Student: This site on a blue (type 1) copper domain-containing protein from Methanomicrobia has a methionine displayed on a loop, with an 84-residue minibinder modelled against it.

The target sequence is: MVAITLTAEGMAFDTKEITVPAGSPVEMTFENRDTGVPHNFALYRDSSAAEKFFAGEVITGPKTVTYTFTAPSGKGRFFFRCDVHPKMMTGAFVTT

The starting binder is: DEEELERRVERFARESGREIRREPGFDARRHREYLRSLLRGLERNGMEDNPDEFFRDVIEPAPAMTPREKRIMLRLLRRRYGLR

Computed backbone of the complex, before any changes:
């Protein structure tokens, strides 16, 4: 189990890149610090969002939840975003 | 800077609170904290020169506001920031 944290504040994630082993089970502590603002973490193959690997429950801040998912099995660079703010809240999910 | 952010939050909270406080369920503390989240987000995303798109993208999906509250917020934010 790979344990990571991700924080949303000011309509932004606290990182632009997450790196984990390919195929690893991930336990993400997701903290939404934006009072009154809905956020989540969602993971896709690329920015088209056509192929979804995971979409976390949308939570309205301030709130912290745990997301559990399996990282993509292949090595590569994948796309994560907040589904509520897909243009401004994005990043890369890298598997090694 | 953080001091300027808090001055903008206070000024806007006072102005918007006067119009929105008549809505059911209004809470002045939550309103102020929500405004702080919005204005911090505007600065962090570098959208001070195009605030209408930012505010629309953030306010329209907000679950805690009625459609009327959203219209009031957008109008007041456009007035405050549209002149800058």
């Amino acid at each position: 189990m790979v344990a990571i944290t991700l924080t949303a504040e000011g309509m932004a994630f606290d990182t632009k890149e997450i790196t984990v082993p390919a195929g690893s089970p991930v336990e993400m502590t997701f903290e939404n610090r934006d009072t009154g603002v809905p956020h989540n973490f969602a993971l896709y193959r690329d920015s088209s969002a056509a192929e979804k690997f995971f979409a976390g429950e949308v939570i309205t801040g301030p709130k912290t939840v745990t997301y559990t998912f399996t990282a993509p099995s292949g090595k590569g660079r994948f796309f994560f975003r907040c589904d509520v703010h897909p243009k401004m809240m994005t990043g890369a999910f890298v598997t090694t | 800077d953080e001091e300027e952010l808090e001055r903008r939050v206070e000024r806007f909270a006072r102005e918007s609170g006067r119009e929105i406080r008549r809505e059911p369920g209004f809470d002045a503390r939550r309103h102020r904290e929500y405004l702080r989240s919005l204005l911090r987000g505007l600065e962090r995303n570098g959208m001070e020169d195009n605030p209408d798109e930012f505010f629309r993208d953030v306010i329209e999906p907000a679950p805690a506001m009625t459609p009327r509250e959203k219209r009031i917020m957008l109008r007041l934010l456009r007035r405050r920031y549209g002149l800058r």

What meets that methionine?

Tutor: That is target M11, and the binder's N45, F54 and V58 all touch it. Every structure and binding effect here, however plausible, is a prediction rather than a measurement.

Student: The first round is P63→E, at a binder loop proline resting on target P38. Does it give the target a stronger predicted partner?

Tutor: No, a weaker one. The glutamate finds no lasting contact, and binder S37 shifts its hydrogen bond from target T35 to D34. A charged side chain probably suits the nonpolar P38 ring poorly.

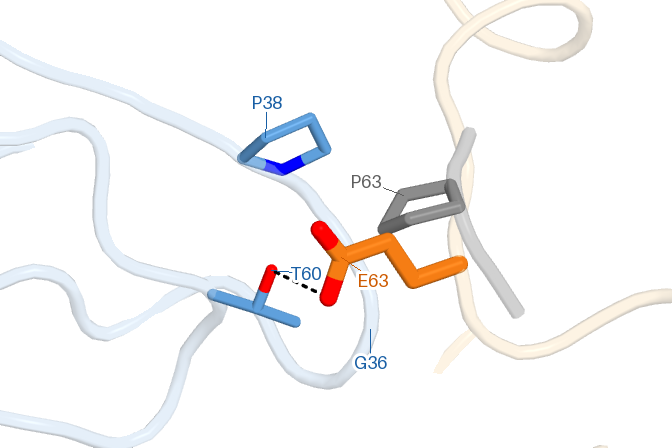
P63→E near target G36, P38 and T60, with the old side chain gray, the new one orange and target residues blue. Each close-up shows one of several predicted models, with close polar atoms joined by dashes; the description keeps to bonds found in a majority of the models.

Student: Binder F54, in helix 3, lies against target M11 and M88. Is F54→L expected to improve binding, or is it a liability?

Tutor: It's a major predicted liability. The binder can no longer be placed reliably. Leucine may be too small to cover both methionines as an aromatic ring does.

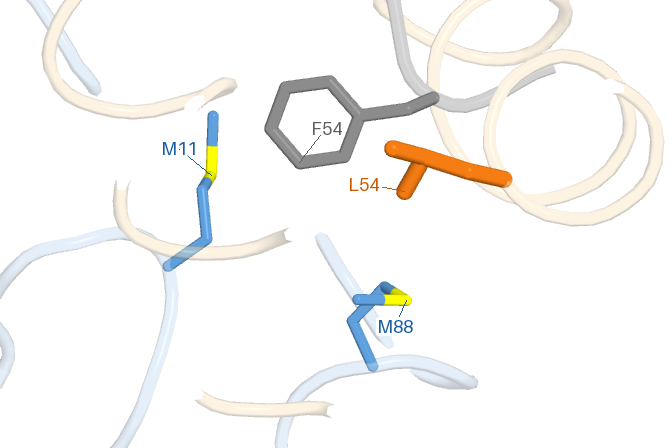
F54→L beside target M11 and M88.

Student: In binder helix 2, E33 touches target T35, while Y34 covers target G36 and V37. How would you rate E33→Y + Y34→R for affinity?

Tutor: Strongly negative, by prediction, with no convincing bound arrangement. Losing the flat ring at 34 could be responsible, but neither substitution appears alone.

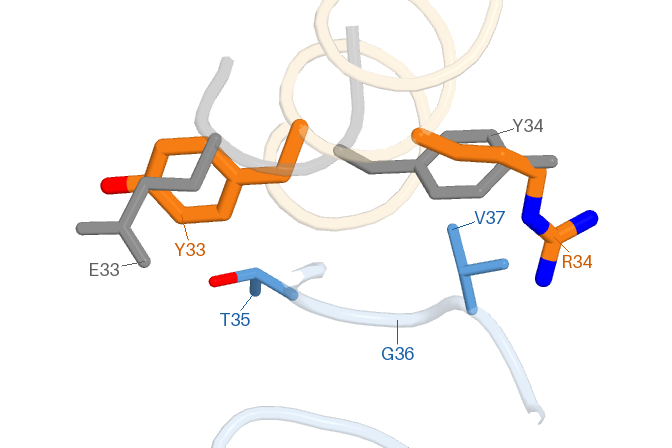
E33→Y + Y34→R beside target T35, G36 and V37.

Student: The binder's loop residue P61 sits against target V84. How does P61→N affect the favourability of binding?

Tutor: The computed favourability goes down. Yet asparagine still touches V84 and adds a hydrogen bond to its backbone, while binder D57 reaches target M88. The contacts don't explain the loss; perhaps proline's rigidity matters.

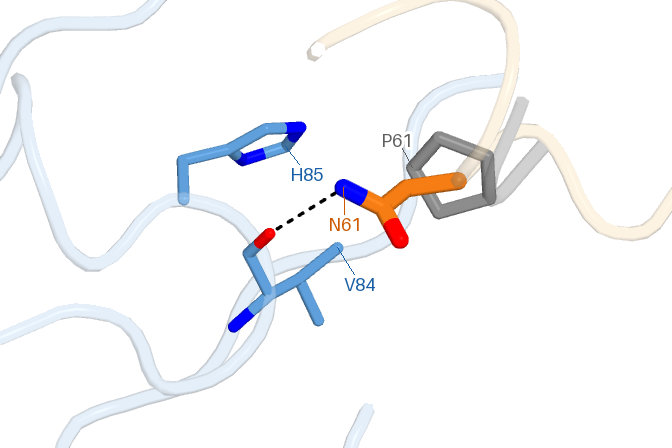
P61→N beside target V84 and H85.

Student: Binder A64, in the same loop, has no regular partner on the target. Is A64→N worth pursuing?

Tutor: Yes, it is predicted to bind much better, and it becomes the working design. Asparagine hydrogen-bonds to the backbone of target G36 and leans on P38. Binder A62 also meets P38, and the binder's V58 backbone bonds to target H85. Binder R40 and E53 lose their salt bridges to target E9 and K87, and binder N45 leaves target M88. The short amide seems to anchor the loop well enough to outweigh those losses.

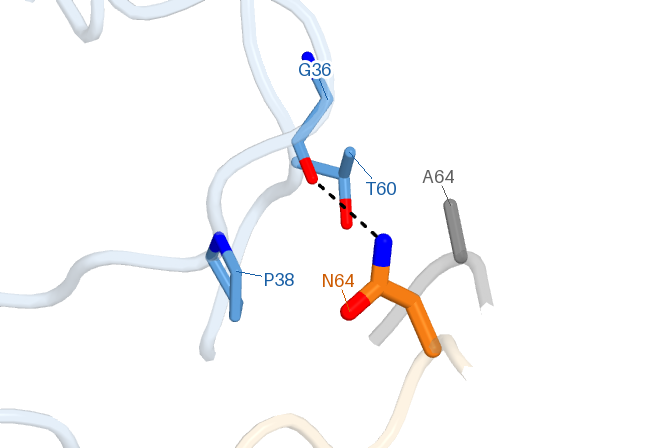
A64→N near target G36, P38 and T60, with the old binder laid onto the new pose.

Student: Binder L5 makes no stable target contact, while N45 hydrogen-bonds to the backbone of target G10 and M11. True or false: L5→F + N45→H would cost some binding.

Tutor: False; predicted binding improves, and both join the working design. Histidine keeps those hydrogen bonds and also presses against target M11 and M88. Binder F5, in helix 1, still makes no stable contact, so the ring at 45 is the likelier contributor, though the pair is never separated.

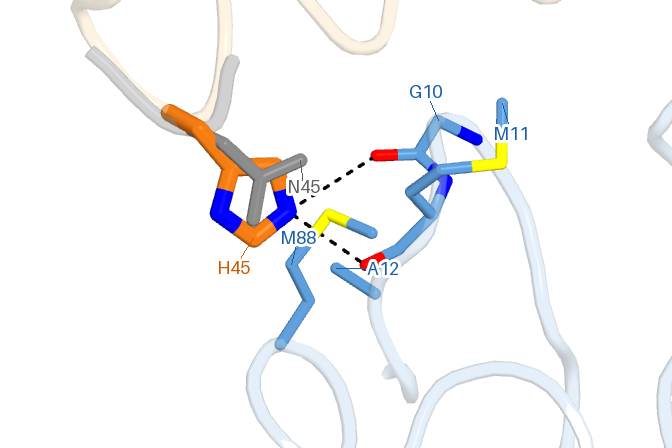
N45→H among target G10, M11, A12 and M88.

Student: Binder R44, in helix 2, bonds to the backbone of target E9 and touches A12. Could you check whether R44→F makes a stronger partner than the working design?

Tutor: It makes a weaker one in the model. Phenylalanine still touches A12, but its side chain cannot donate a hydrogen bond, which probably accounts for the decline.

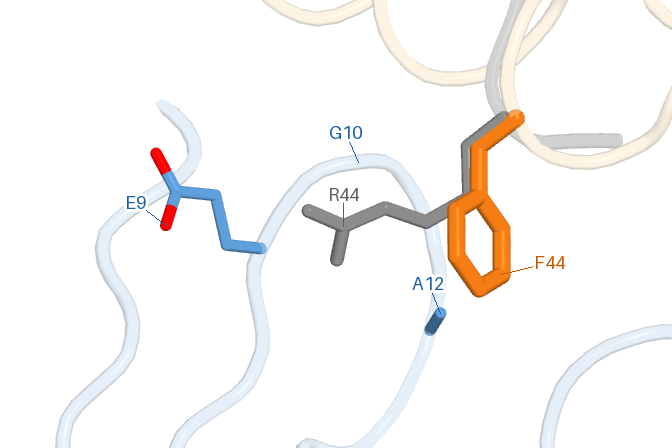
R44→F beside target E9, G10 and A12.

Student: Back at binder F54, against target M11 and M88, is F54→V an improvement or a liability?

Tutor: A serious liability for computed binding. Valine holds neither methionine. Binder L38 now reaches M11, but binder S37 and H45 lose hydrogen bonds to target T35 and G10. As with leucine, the side chain seems too short.

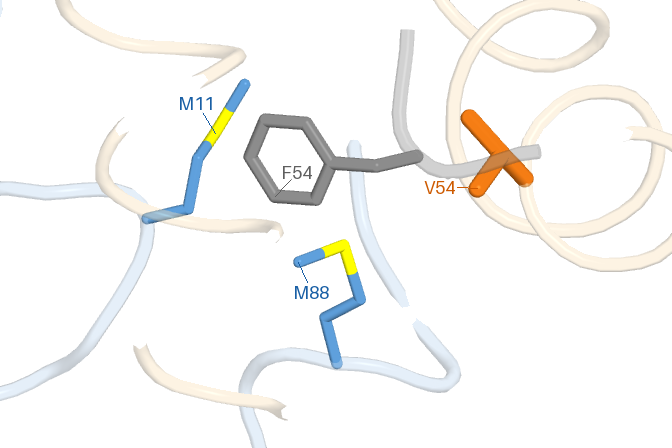
F54→V beside target M11 and M88.

Student: Binder R30 only grazes target T35, and binder A62 rests on target P38. Is R30→N + A62→G positive, negative or null for affinity?

Tutor: Most likely negative, with a large predicted drop. Position 30 remains marginal, and glycine hardly reaches P38. Binder F54 loses target M11, and binder V58 loses its bond to target H85. Glycine may loosen the loop, although the other substitution could share the blame.

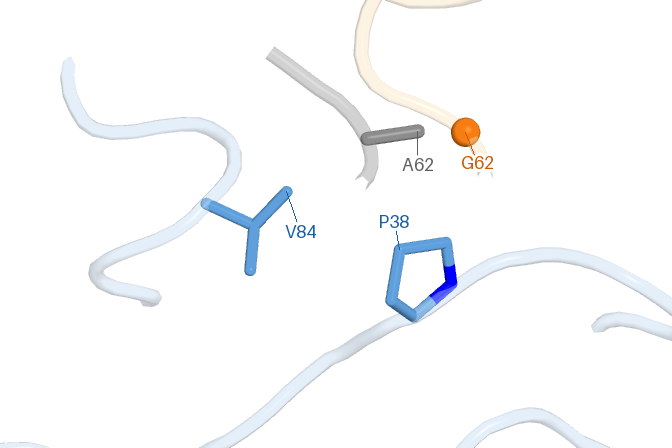
A62→G beside target P38 and V84.

Student: Binder D57, in helix 3, forms a salt bridge with target K87. What does D57→A do to the thermodynamic favourability of binding?

Tutor: It falls sharply in the prediction. Alanine touches target M88, but the bridge is gone, as are the contacts of binder F54 with target M11 and binder P63 with target V84. The charge pair probably steadies the neighbouring packing.

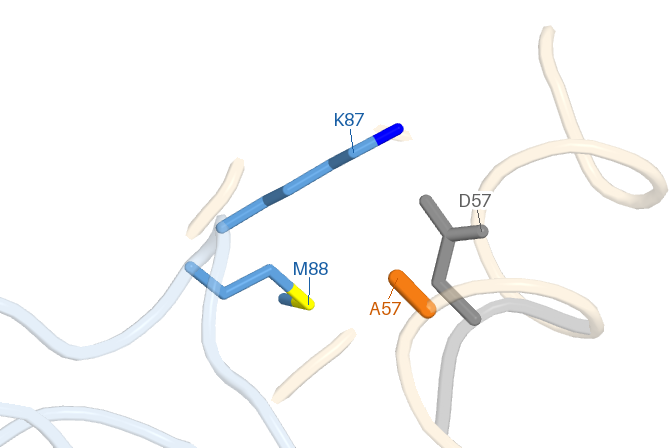
D57→A beside target K87 and M88.

Student: Binder E53 now has no persistent contact, and its neighbour F54 spans target M11 and M88. Is E53→M + F54→W worth taking further?

Tutor: No, it is expected to bind far worse. M53 finds no partner, and although tryptophan touches both methionines, binder H45 and V58 lose hydrogen bonds to target G10 and H85. The larger ring may displace its neighbours, but its effect isn't isolated.

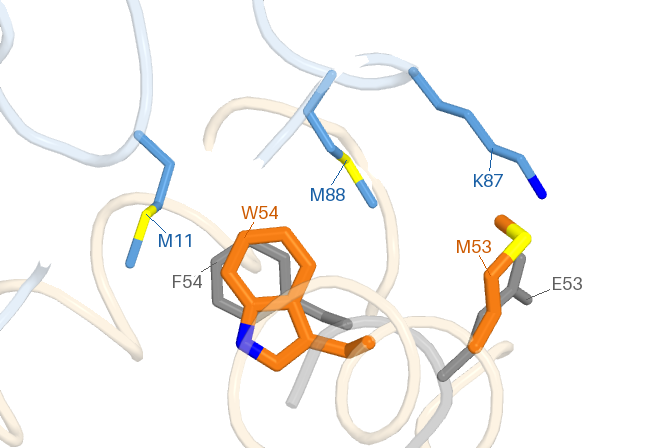
E53→M + F54→W near target M11, K87 and M88.

Student: True or false: P61→V, at the binder proline against target V84, would sacrifice some binding.

Tutor: True, much of the predicted binding is lost. Valine still meets V84, but binder A62 leaves target P38, and the bonds to target G10 and H85 disappear. Since polar and nonpolar replacements both fare worse, proline probably serves to shape the loop.

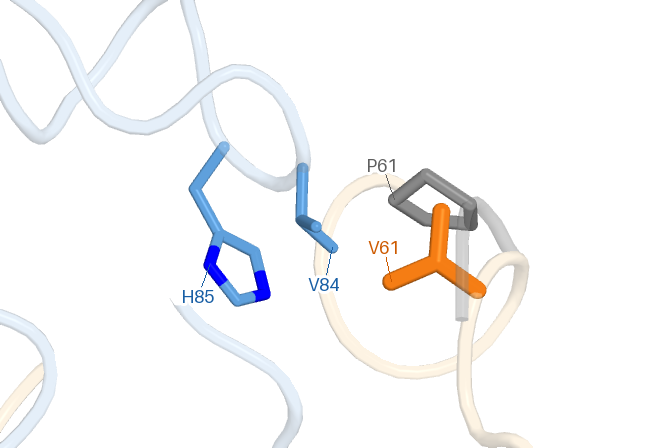
P61→V beside target V84 and H85.

Student: Binder H45 engages target G10, M11 and M88, while binder P63 now touches target P38 and V84. Does H45→Q + P63→W offer the target a stronger partner?

Tutor: No, a much weaker one, as modelled. Glutamine keeps the M11 backbone bond and the M88 contact, but loses the G10 bond and the packing against M11. Tryptophan trades P38 for target V58, and binder P61 loses target V84. A new salt bridge from binder R44 to target E9 apparently cannot compensate. Either substitution could be disturbing the fit.

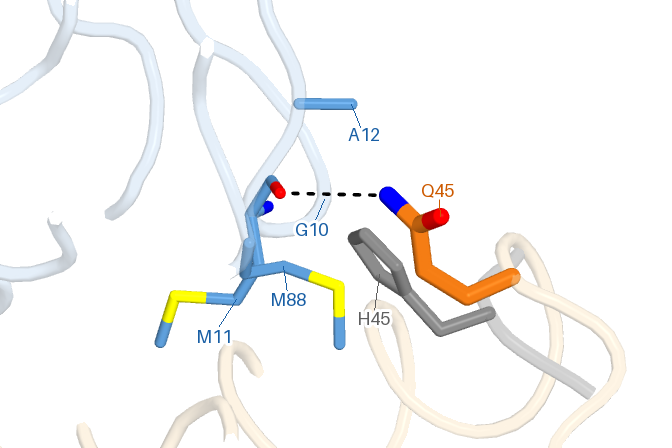
H45→Q among target G10, M11, A12 and M88.

Student: Binder E33 lies against target T35. Does E33→M help binding or hurt it?

Tutor: Neither; it's about neutral in the prediction, and the working design keeps glutamate. Methionine touches T35 too, suggesting that this contact needs no charge.

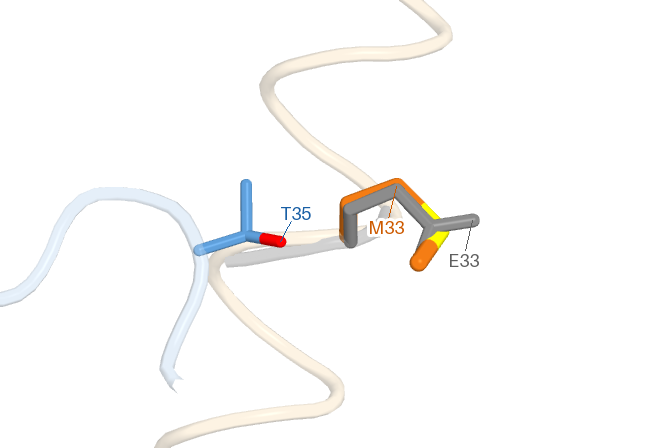
E33→M beside target T35.

Student: In helix 2, binder S37 touches target D34 and bonds to the T35 backbone, while binder G41 just brushes target G10. How do you rate S37→N + G41→N?

Tutor: Very negative for expected affinity. No dependable complex emerges. Perhaps this helix face sits too close to the target for larger side chains, though I can't say which position matters.

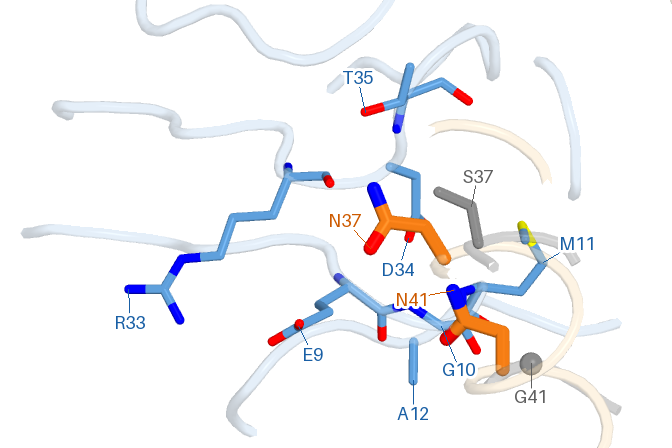
S37→N + G41→N near target E9 to A12 and R33 to T35, with the variant laid onto the earlier design's pose.

Student: Binder P63 contacts target P38 and V84, and binder N64 bonds to target G36 and touches P38. How does the favourability of binding respond to P63→H + N64→Q?

Tutor: It is computed to drop steeply. Histidine scarcely meets P38, and glutamine only skims G36. Binder E33 and S37 form new hydrogen bonds, but those to target G10 and H85 vanish. The longer amide may miss its backbone partner, or losing proline may reshape the loop.

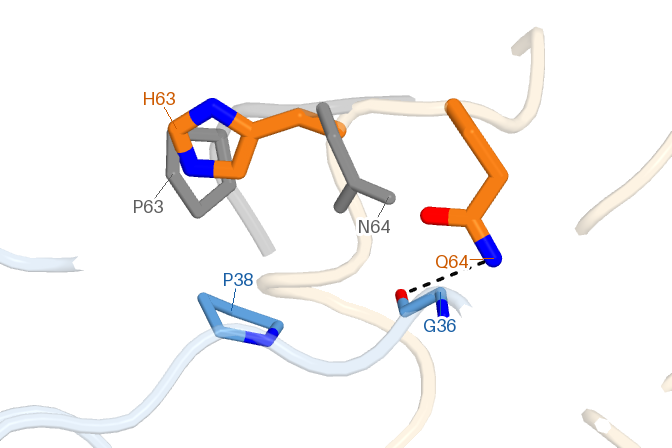
P63→H + N64→Q near target G36 and P38, with the old binder laid onto the new pose.

Student: Which design comes out best?

Tutor: The one carrying L5→F + N45→H + A64→N. It is predicted to bind far better than the start, with a confidently modelled interface.

Its sequence is: DEEEFERRVERFARESGREIRREPGFDARRHREYLRSLLRGLERHGMEDNPDEFFRDVIEPAPNMTPREKRIMLRLLRRRYGLR

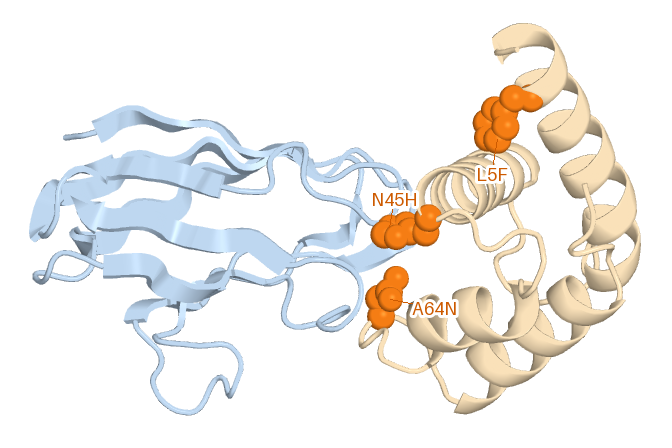
The final complex, with the target pale blue, the binder pale orange and side chains that differ from the start as orange spheres.

Student: So what does this target want from a binder?

Tutor: The predictions favor covering target M11 and M88 with binder F54, supported by V58 and probably H45, with binder D57 pairing with target K87. They also favor hydrogen bonds to the target's backbone, from binder S37, R44, H45 and especially N64. Around target P38 and V84, they prefer a binder loop that keeps P61, A62 and P63.

Binder position 33 tolerates methionine, but the predictions argue against shrinking F54, replacing the loop prolines, or making R44 or D57 nonpolar. Less certainly, because those substitutions come in pairs, they also discourage enlarging F54, losing the ring at binder Y34, and adding bulk at binder S37 and G41.